# Side-chain replacements in a nanobody against a DJ-1/PfpI domain protein

How does a binder cover a greasy patch while satisfying the polar groups around it? On our target, a DJ-1/PfpI domain-containing protein from Desulfobacterales, the site combines a largely hydrophobic helix face with loops that expose backbone groups and charges. Burying nonpolar surface is generally favorable, but taking water from a polar group is costly unless it finds a new partner.

Target sequence: MTINTGIFIYNEVEVLDFAGPFEVFTTASRVKSRQTKNTQPFFNVFTIGEKKEVIRARGGLSIIPEYGVNGHPAIDLLIIPGGVVTAAGISAGIDMSLYLVSRLADSKLALDTARQMEYNWKQNP

Starting nanobody (VHH): EVQLVESGGGLVQAGESLRLSCAASGSLSSYLTVGWYRQPPGKQREGVAAIIGDEYINYAESVKGRFAISKANAKNTVYLQMNSLRPEDTAVYYCKVSFLRTGYWGQGTQVTVSS

Structure prediction before any mutation:
């Protein structure tokens, strides 16, 4: 099963608010693929903007979303940075993203992902 | 498929508290996200609070420090404690459970906060 993981980005988004979950889910997929020899990623991670046009994250980092709001793959898990609770999406930092890996895959993958990232995972919020 | 029934809404004065309950006909443990949403008069439905798994809670900024979400898995019930209510909290409040693309909504309960 491949989990389509969309990360919404917009002008003035905090860099780590999108880059944290992006790194966790892409690293988890890479680790899983290596361990299972499966080229199909467990998390198919992509960025979404209002339009497929450059945005400026806070601090001036320029990013081109892979998709606009139209044309992206169907989304199983939507991350909306900035602490916003919506009908469709949630906000997740690195620790929470690792928790989601453990819940959607397994605890071993979450721990291996944190190790690969050299990140000290705080499993209890 | 699960049925969700909200209760505990009503008319209150600003500064007062209400506790909403959402009773589920099936196990809440089967869902990744359990949350409360609201639709103010003439506005789009917006998120209020959500529990992700048993570990993480998201709150809308406008309710942080005033509202508290909790769940009792043994009772298949999710709660929203709403303190220090303001007129702008007036809305129909809905509970929702979801796992990835699958989600179910309750029918809503009205909360009206008078000044």
């Amino acid at each position: 099963m491949t989990i389509n993981t969309g990360i919404f980005i917009y002008n003035e988004v905090e860099v780590l608010d999108f880059a944290g979950p992006f790194e966790v889910f892409t690293t988890a997929s890479r680790v899983k693929s290596r361990q299972t020899k499966n080229t199909q990623p467990f998390f198919n991670v992509f960025t979404i903007g209002e339009k497929k046009e450059v945005i400026r994250a806070r601090g001036g980092l320029s990013i081109i979303p892979e998709y606009g709001v139209n044309g992206h793959p169907a989304i199983d898990l939507l991350i909306i940075p900035g602490g916003v609770v919506t009908a469709a999406g949630i906000s997740a930092g690195i620790d929470m993203s690792l928790y989601l890996v453990s819940r959607l895959a397994d605890s071993k993958l979450a721990l291996d992902t944190a190790r690969q990232m050299e990140y000290n995972w705080k499993q209890n919020p | 498929e699960v049925q969700l029934v909200e209760s505990g809404g009503g008319l209150v004065q600003a500064g007062e508290s209400l506790r909403l309950s959402c009773a589920a006909s099936g196990s809440l443990s089967s869902y990744l996200t359990v949350g409360w949403y609201r639709q103010p008069p003439g506005k789009q439905r917006e998120g209020v609070a959500a529990i992700i798994g048993d570990e993480y809670i998201n709150y809308a900024e406008s309710v942080k420090g005033r509202f508290a979400i909790s769940k009792a898995n043994a009772k298949n019930t999710v709660y929203l404690q709403m303190n220090s209510l303001r007129p702008e909290d007036t809305a129909v409040y809905y509970c929702k459970v979801s796992f990835l693309r699958t989600g179910y909504w309750g029918q809503g309960t009205q909360v009206t906060v008078s000044s």

All structures and binding outcomes here come from computation rather than experiment. Numbering is sequential along each chain and follows no antibody scheme.

In the starting model, the binder's CDR2 lies against target Ile90, Met96, Tyr99 and Pro125, while CDR3 meets target Asp76 and Leu104. Each variant is compared with the baseline, the best design so far.

## Variant 1: G53F

Binder Gly53, in CDR2, only grazes Tyr99 on the target helix. With phenylalanine here, the design is about level by the score, and the baseline stands.

Phe53 lies against target Tyr99, Leu100, Arg103 and Leu104, and its backbone hydrogen-bonds to Tyr99 and Arg103. However, binder Leu32 leaves target Leu100, and binder Asp54 loses its backbone hydrogen bond to target Tyr99. Gains and losses may cancel.

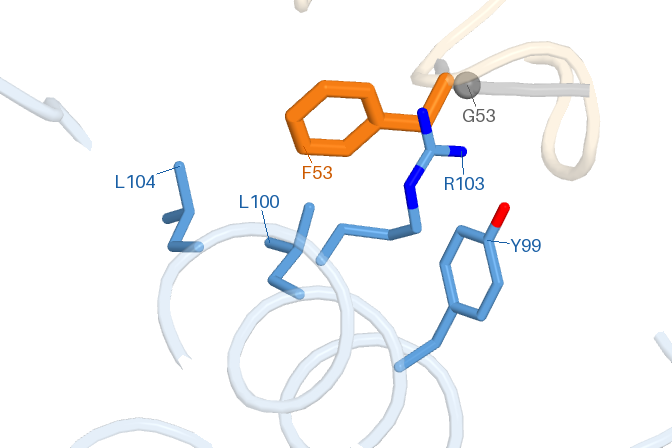
G53F beside target Tyr99, Leu100, Arg103 and Leu104, with the old residue gray, the new one orange and the target's residues blue. Throughout, dashed lines are the polar contacts of just the one model drawn; the text goes by what most predictions agree on, which may be fewer bonds.

## Variant 2: E55D

Binder Glu55, in CDR2, rests on Pro125 at the target's C-terminus. Shortening it to aspartate leaves the modelled interaction essentially unchanged, so glutamate stays. Asp55 offers the same charge and the same proline contact, which probably explains the tie.

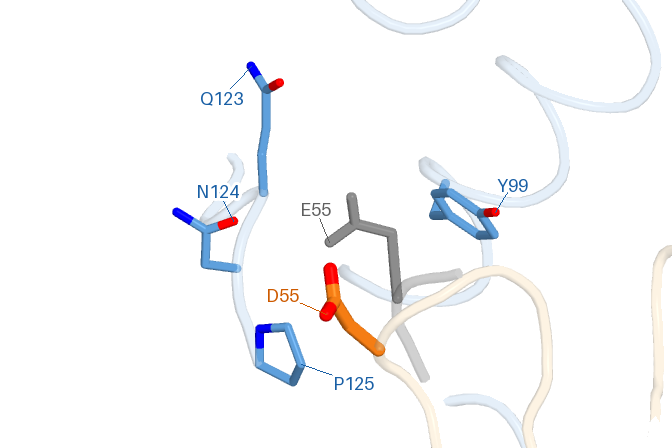
E55D with target Tyr99, Gln123, Asn124 and Pro125.

## Variant 3: L100F

Binder Leu100, in CDR3, contacts target Asp76. Its replacement by the larger phenylalanine is inferior by the score and is dropped.

The ring reaches target Met1, Ile3 and Leu104 as well as Asp76, but its neighbors rearrange. Binder Phe99 loses target Leu104, binder Leu32 shifts from target Leu100 to Leu104, and the hydrogen bond to target Tyr99 passes from binder Asp54 to Gly53. The added bulk seems to disturb the surrounding fit.

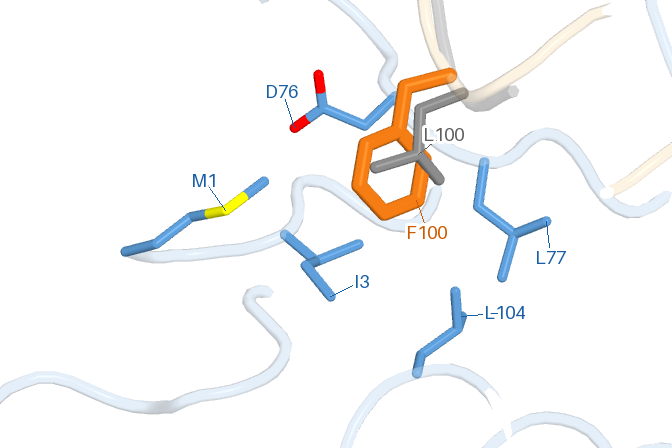
L100F among target Met1, Ile3, Asp76, Leu77 and Leu104.

## Variant 4: Y59F

Binder Tyr59, in CDR2, makes marginal contact with target Gly83 and Val85. Removing its hydroxyl makes little difference by the score, and the baseline is retained. Phe59 only skims target Gly83, Val84 and Val85, suggesting that the hydroxyl has little to do here.

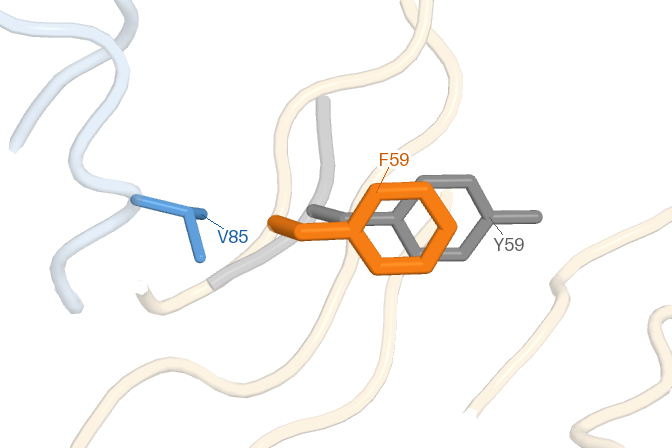
Y59F near target Val85.

## Variant 5: E55L

Binder Glu55, which touches target Pro125, becomes leucine. The modelled interaction gets stronger, and E55L enters the baseline.

Leu55 contacts target Tyr99 as well as Pro125, and binder Tyr56 gains a hydrogen bond to the backbone of target Met96. Tyrosine and proline rings present nonpolar faces, which plausibly suit a medium-sized hydrocarbon better than either acid.

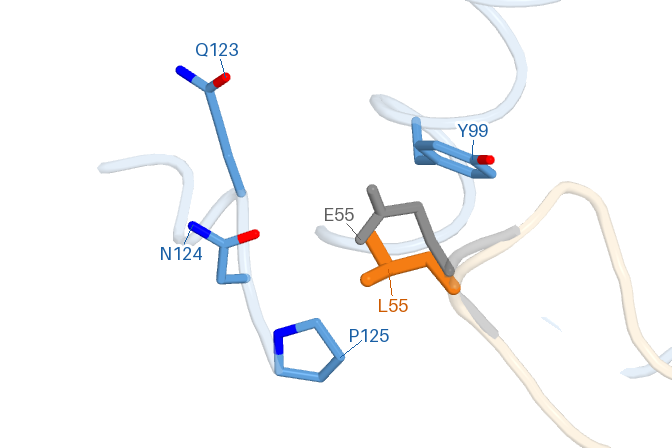
E55L alongside target Tyr99, Gln123, Asn124 and Pro125.

## Variant 6: L100F

In the E55L baseline, binder Leu100 sits against target Ile3, Asp76 and Leu104. Phenylalanine in its place is far inferior by the score, and leucine remains. The variant has no reliable binding geometry from which to read contacts. Crowding by the rigid ring would be consistent with both results at this position.

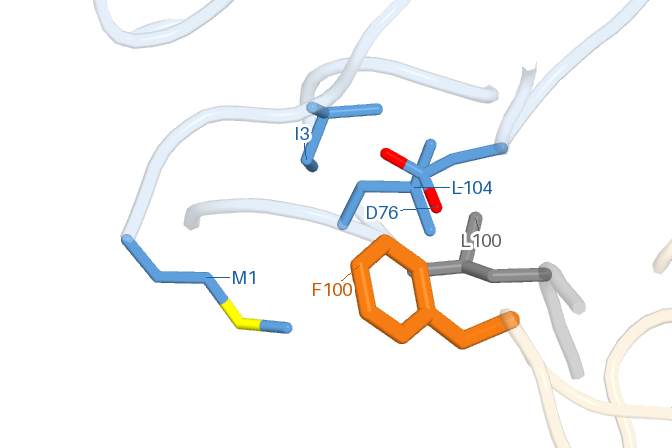
L100F with target Met1, Ile3, Asp76 and Leu104.

## Variant 7: G53F

Binder Gly53, now in faint contact with target Tyr99 and Arg103, becomes phenylalanine in the presence of Leu55. The modelled interaction gets much weaker, and the variant is discarded.

The nanobody cannot be placed with confidence, so contacts offer no explanation. Compare variant 1: the same replacement can fare very differently in nearly identical sequences.

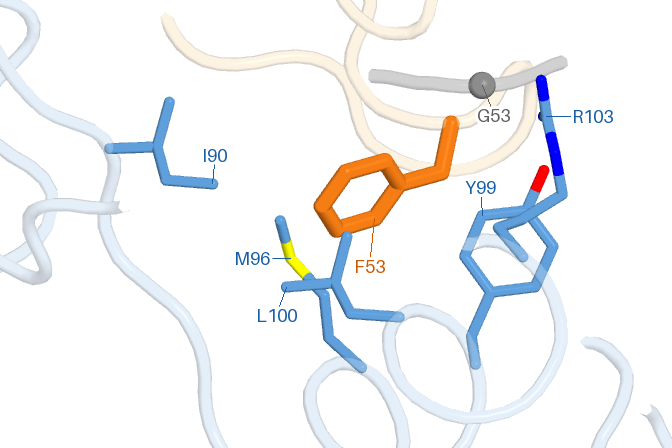
The G53F variant laid onto the earlier design's pose, with target Ile90, Met96, Tyr99, Leu100 and Arg103.

## Variant 8: N58Q

Binder Asn58, in CDR2, touches target Val85 and hydrogen-bonds to the backbone of target Ser91. Glutamine, one methylene longer, is superior by the score, so the baseline now carries E55L and N58Q.

Gln58 gives up the valine contact but bonds to both the backbone and the side chain of target Ser91. The extra reach probably lets the amide satisfy this polar loop more fully.

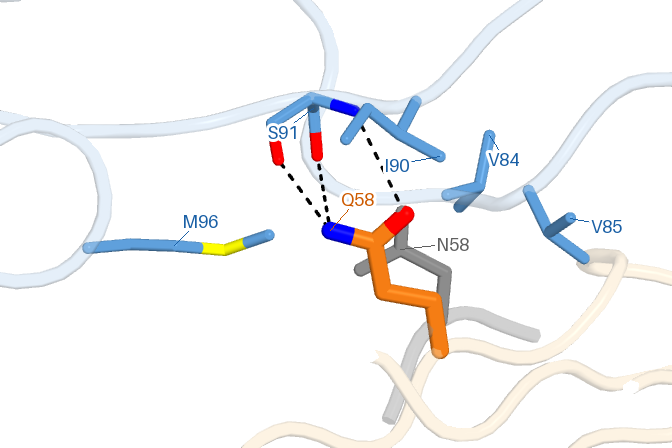
N58Q amid target Val84, Val85, Ile90, Ser91 and Met96.

## Variant 9: Y59F

Binder Tyr59, lightly touching target Val84 and Val85, becomes phenylalanine next to the new Gln58. The modelled interaction holds steady, and tyrosine is kept.

Phe59 forms a backbone-to-backbone hydrogen bond with target Val85. Such a bond does not use the side chain, and here it brings no evident benefit.

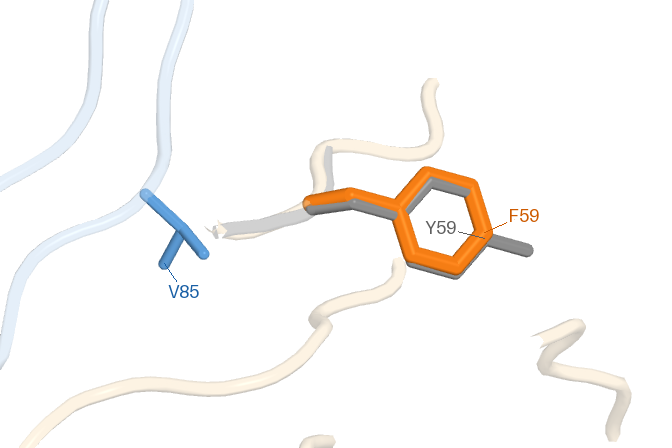
Y59F beside target Val85.

## Variant 10: G53F

With both Leu55 and Gln58 present, binder Gly53 still just brushes target Tyr99 and Arg103. Phenylalanine here roughly ties with the baseline by the score and is not adopted.

Phe53 makes the contacts seen in variant 1. In the binder framework, Tyr37 gains contact with target Thr86, and Lys96 bonds to the backbone of target Ala87. Against this, binder Leu32, Asp54 and Leu100 lose their links to target Leu100, Tyr99 and Leu104, respectively. The ring appears to trade one set of interactions for another.

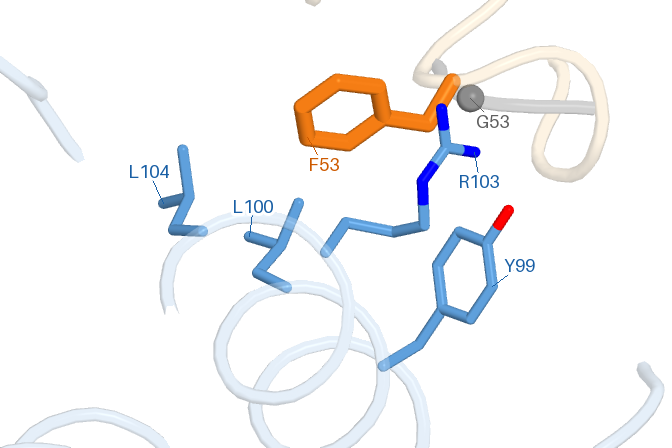
G53F with target Tyr99, Leu100, Arg103 and Leu104.

## Variant 11: Y56R

Binder Tyr56, in CDR2, nestles among target Met96, Tyr99 and Pro125 and hydrogen-bonds to the Met96 backbone. When it becomes arginine, the modelled interaction gets far weaker, so tyrosine stays.

No trustworthy arrangement of the complex emerges. A reasonable inference is that a flexible, charged side chain cannot stand in for an aromatic ring in these nonpolar surroundings.

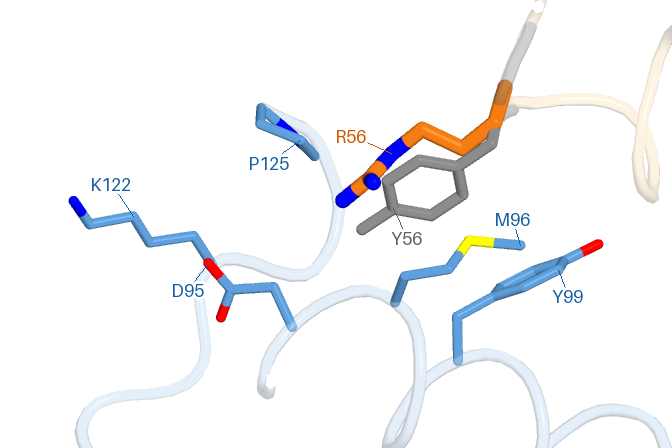
Y56R among target Asp95, Met96, Tyr99, Lys122 and Pro125.

## Variant 12: R101T

Binder Arg101, in CDR3, lies along target Ala74, Ile75 and Asp76 and forms a salt bridge with the aspartate. The threonine variant is inferior by the score and is set aside.

Thr101 retains only a contact with target Asp76. Being short and neutral, it supplies neither the reach nor the charge pairing, and both losses may matter.

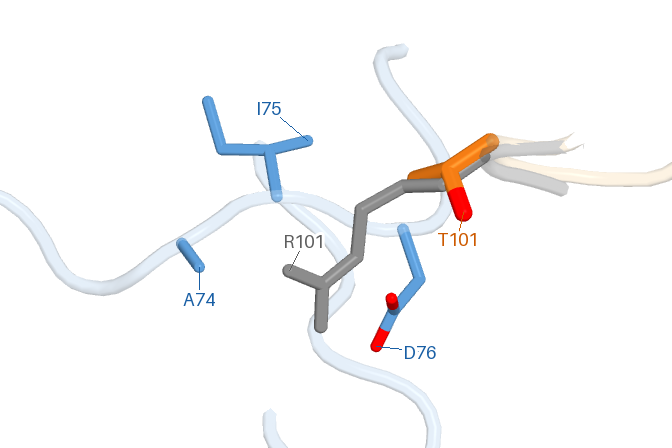
R101T facing target Ala74, Ile75 and Asp76.

## Variant 13: S29N

Binder Ser29, in CDR1, scarcely reaches target Arg103. Asparagine is comparable by the score, leaving the baseline as it is. Its contact with that arginine is just as slight, so the position may be too peripheral for an amide to help.

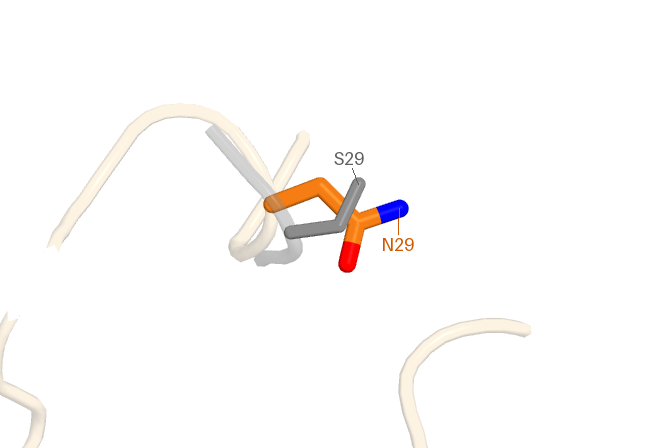
S29N, with no target residue close enough to be drawn.

## Variant 14: G53T

Binder Gly53, at the edge of target Tyr99 and Arg103, becomes the beta-branched threonine. By the score this variant is far inferior, and glycine is retained.

Thr53 touches target Leu100, and the backbone of binder Ser29 bonds to target Arg103, but binder Asp54 loses its bond to target Tyr99. Phe53, where it can be placed, supplies a substitute for that bond, whereas threonine does not. This may contribute to the drop, as may strain from branching close to the backbone.

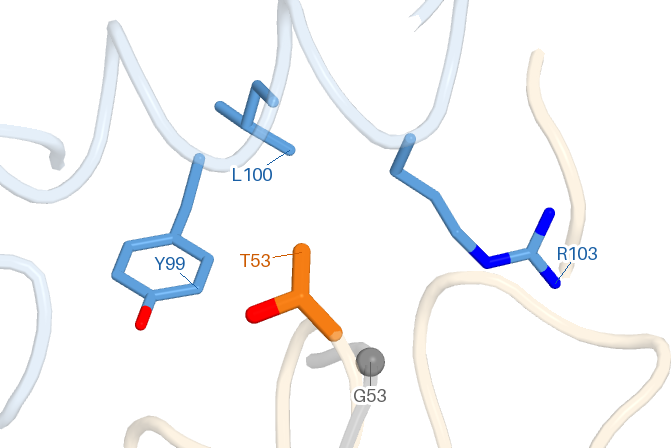
G53T beside target Tyr99, Leu100 and Arg103.

## Variant 15: A50L

Binder Ala50, in CDR2, makes glancing contact with target Val85. Enlarging it to leucine has no clear effect on the modelled interaction, and alanine stays. Leu50 does settle against the valine, but the contacts do not show why this added packing earns nothing.

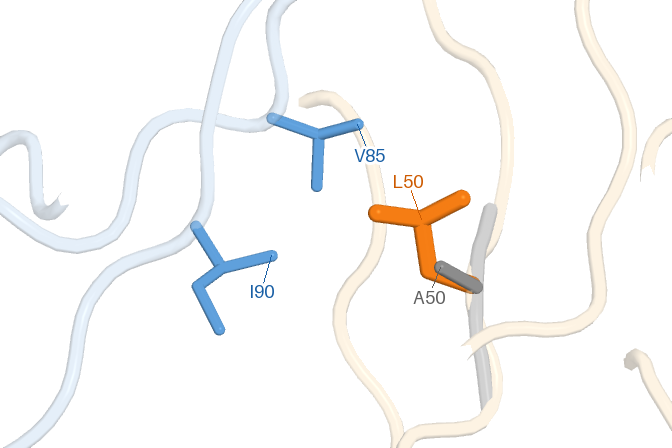
A50L near target Val85 and Ile90.

## Variant 16: S29R

Binder Ser29, on the fringe of target Arg103, becomes arginine. The two designs are about equal by the score, so serine remains. Arg29 hardly meets the target arginine either, and the like charges presumably stay far enough apart to matter little.

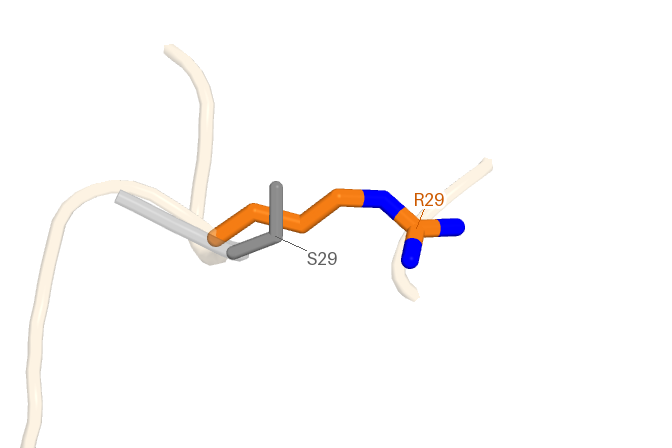
S29R, with no target residue within drawing range.

## Variant 17: D54E

Binder Asp54, in CDR2, hydrogen-bonds through its backbone to target Tyr99. With the longer glutamate, the modelled interaction gets stronger, and D54E joins E55L and N58Q in the baseline.

Glu54 keeps the same backbone bond, while binder Tyr56 loses its hydrogen bond to target Met96. These contacts do not account for the improvement.

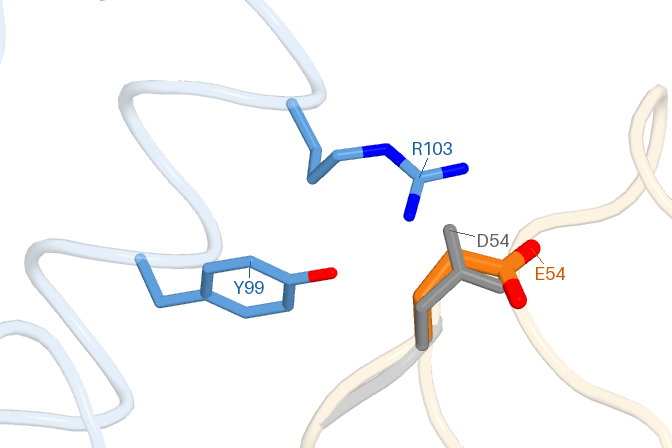
D54E with target Tyr99 and Arg103.

## Variant 18: L55F

Binder Leu55 rests against target Tyr99 and Pro125. Exchanging it for phenylalanine gives a design that is inferior by the score, and leucine is kept.

Phe55 touches the same residues and finds no new partner. Taken with the two acids, this suggests that shape matters here along with hydrophobicity, and that a broad, flat ring fits less well than leucine.

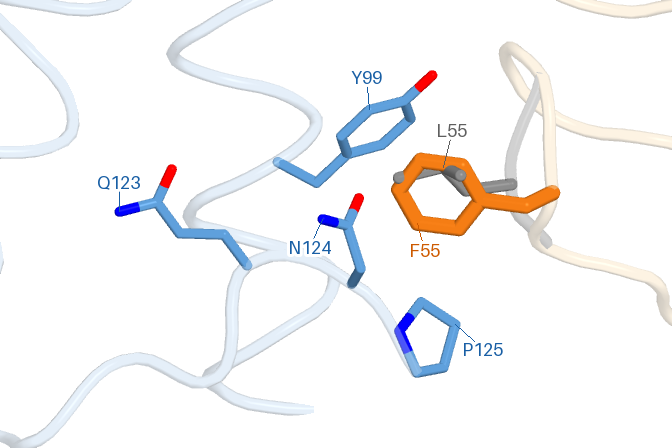
L55F beside target Tyr99, Gln123, Asn124 and Pro125.

## The resulting design: D54E, E55L and N58Q

The best design overall: EVQLVESGGGLVQAGESLRLSCAASGSLSSYLTVGWYRQPPGKQREGVAAIIGELYIQYAESVKGRFAISKANAKNTVYLQMNSLRPEDTAVYYCKVSFLRTGYWGQGTQVTVSS

It is far superior to the starting nanobody by the score, and its interface is predicted with confidence. All three retained replacements lie in CDR2.

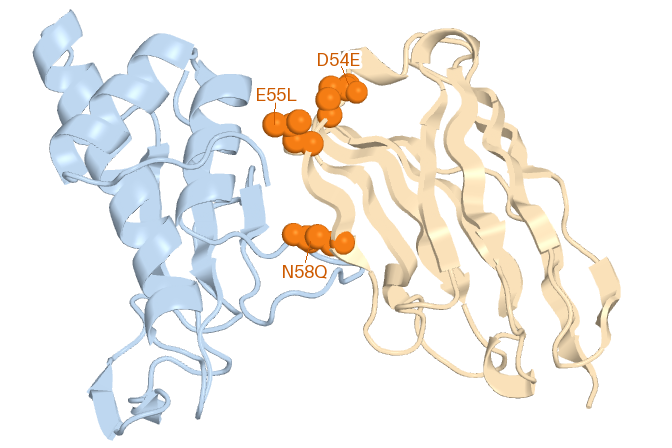
The whole final complex, with the target pale blue, the binder pale orange and the side chains that differ from the start as orange spheres.

## What this target wants from a binder

The predictions favor nonpolar cover for the patch formed by target Met96, Tyr99 and Pro125, supplied by tyrosine at binder position 56 and leucine at 55. Binder Leu32, Tyr37, Ile52 and Phe99 add packing on target Leu100, Ala87, Ile90 with Met96, and Leu104, respectively, although no variant tests them.

At the polar margins, the predictions favor glutamine at binder position 58, bonding to target Ser91, and arginine at 101, pairing with target Asp76. Glutamate is preferred to aspartate at binder position 54, for reasons the contacts leave open. Leucine suits binder position 100, against target Ile3, Asp76 and Leu104.

In the binder, the predictions argue against arginine at 56, threonine at 53 or 101, and phenylalanine in place of Leu55 or Leu100. Gly53 is best left alone, since phenylalanine there is neutral at best and far inferior in one background. The replacements tried at 29, 50 and 59 change little. Across this site, side chains of suitable length, shape and polarity do more for predicted binding than those that simply touch more of the target.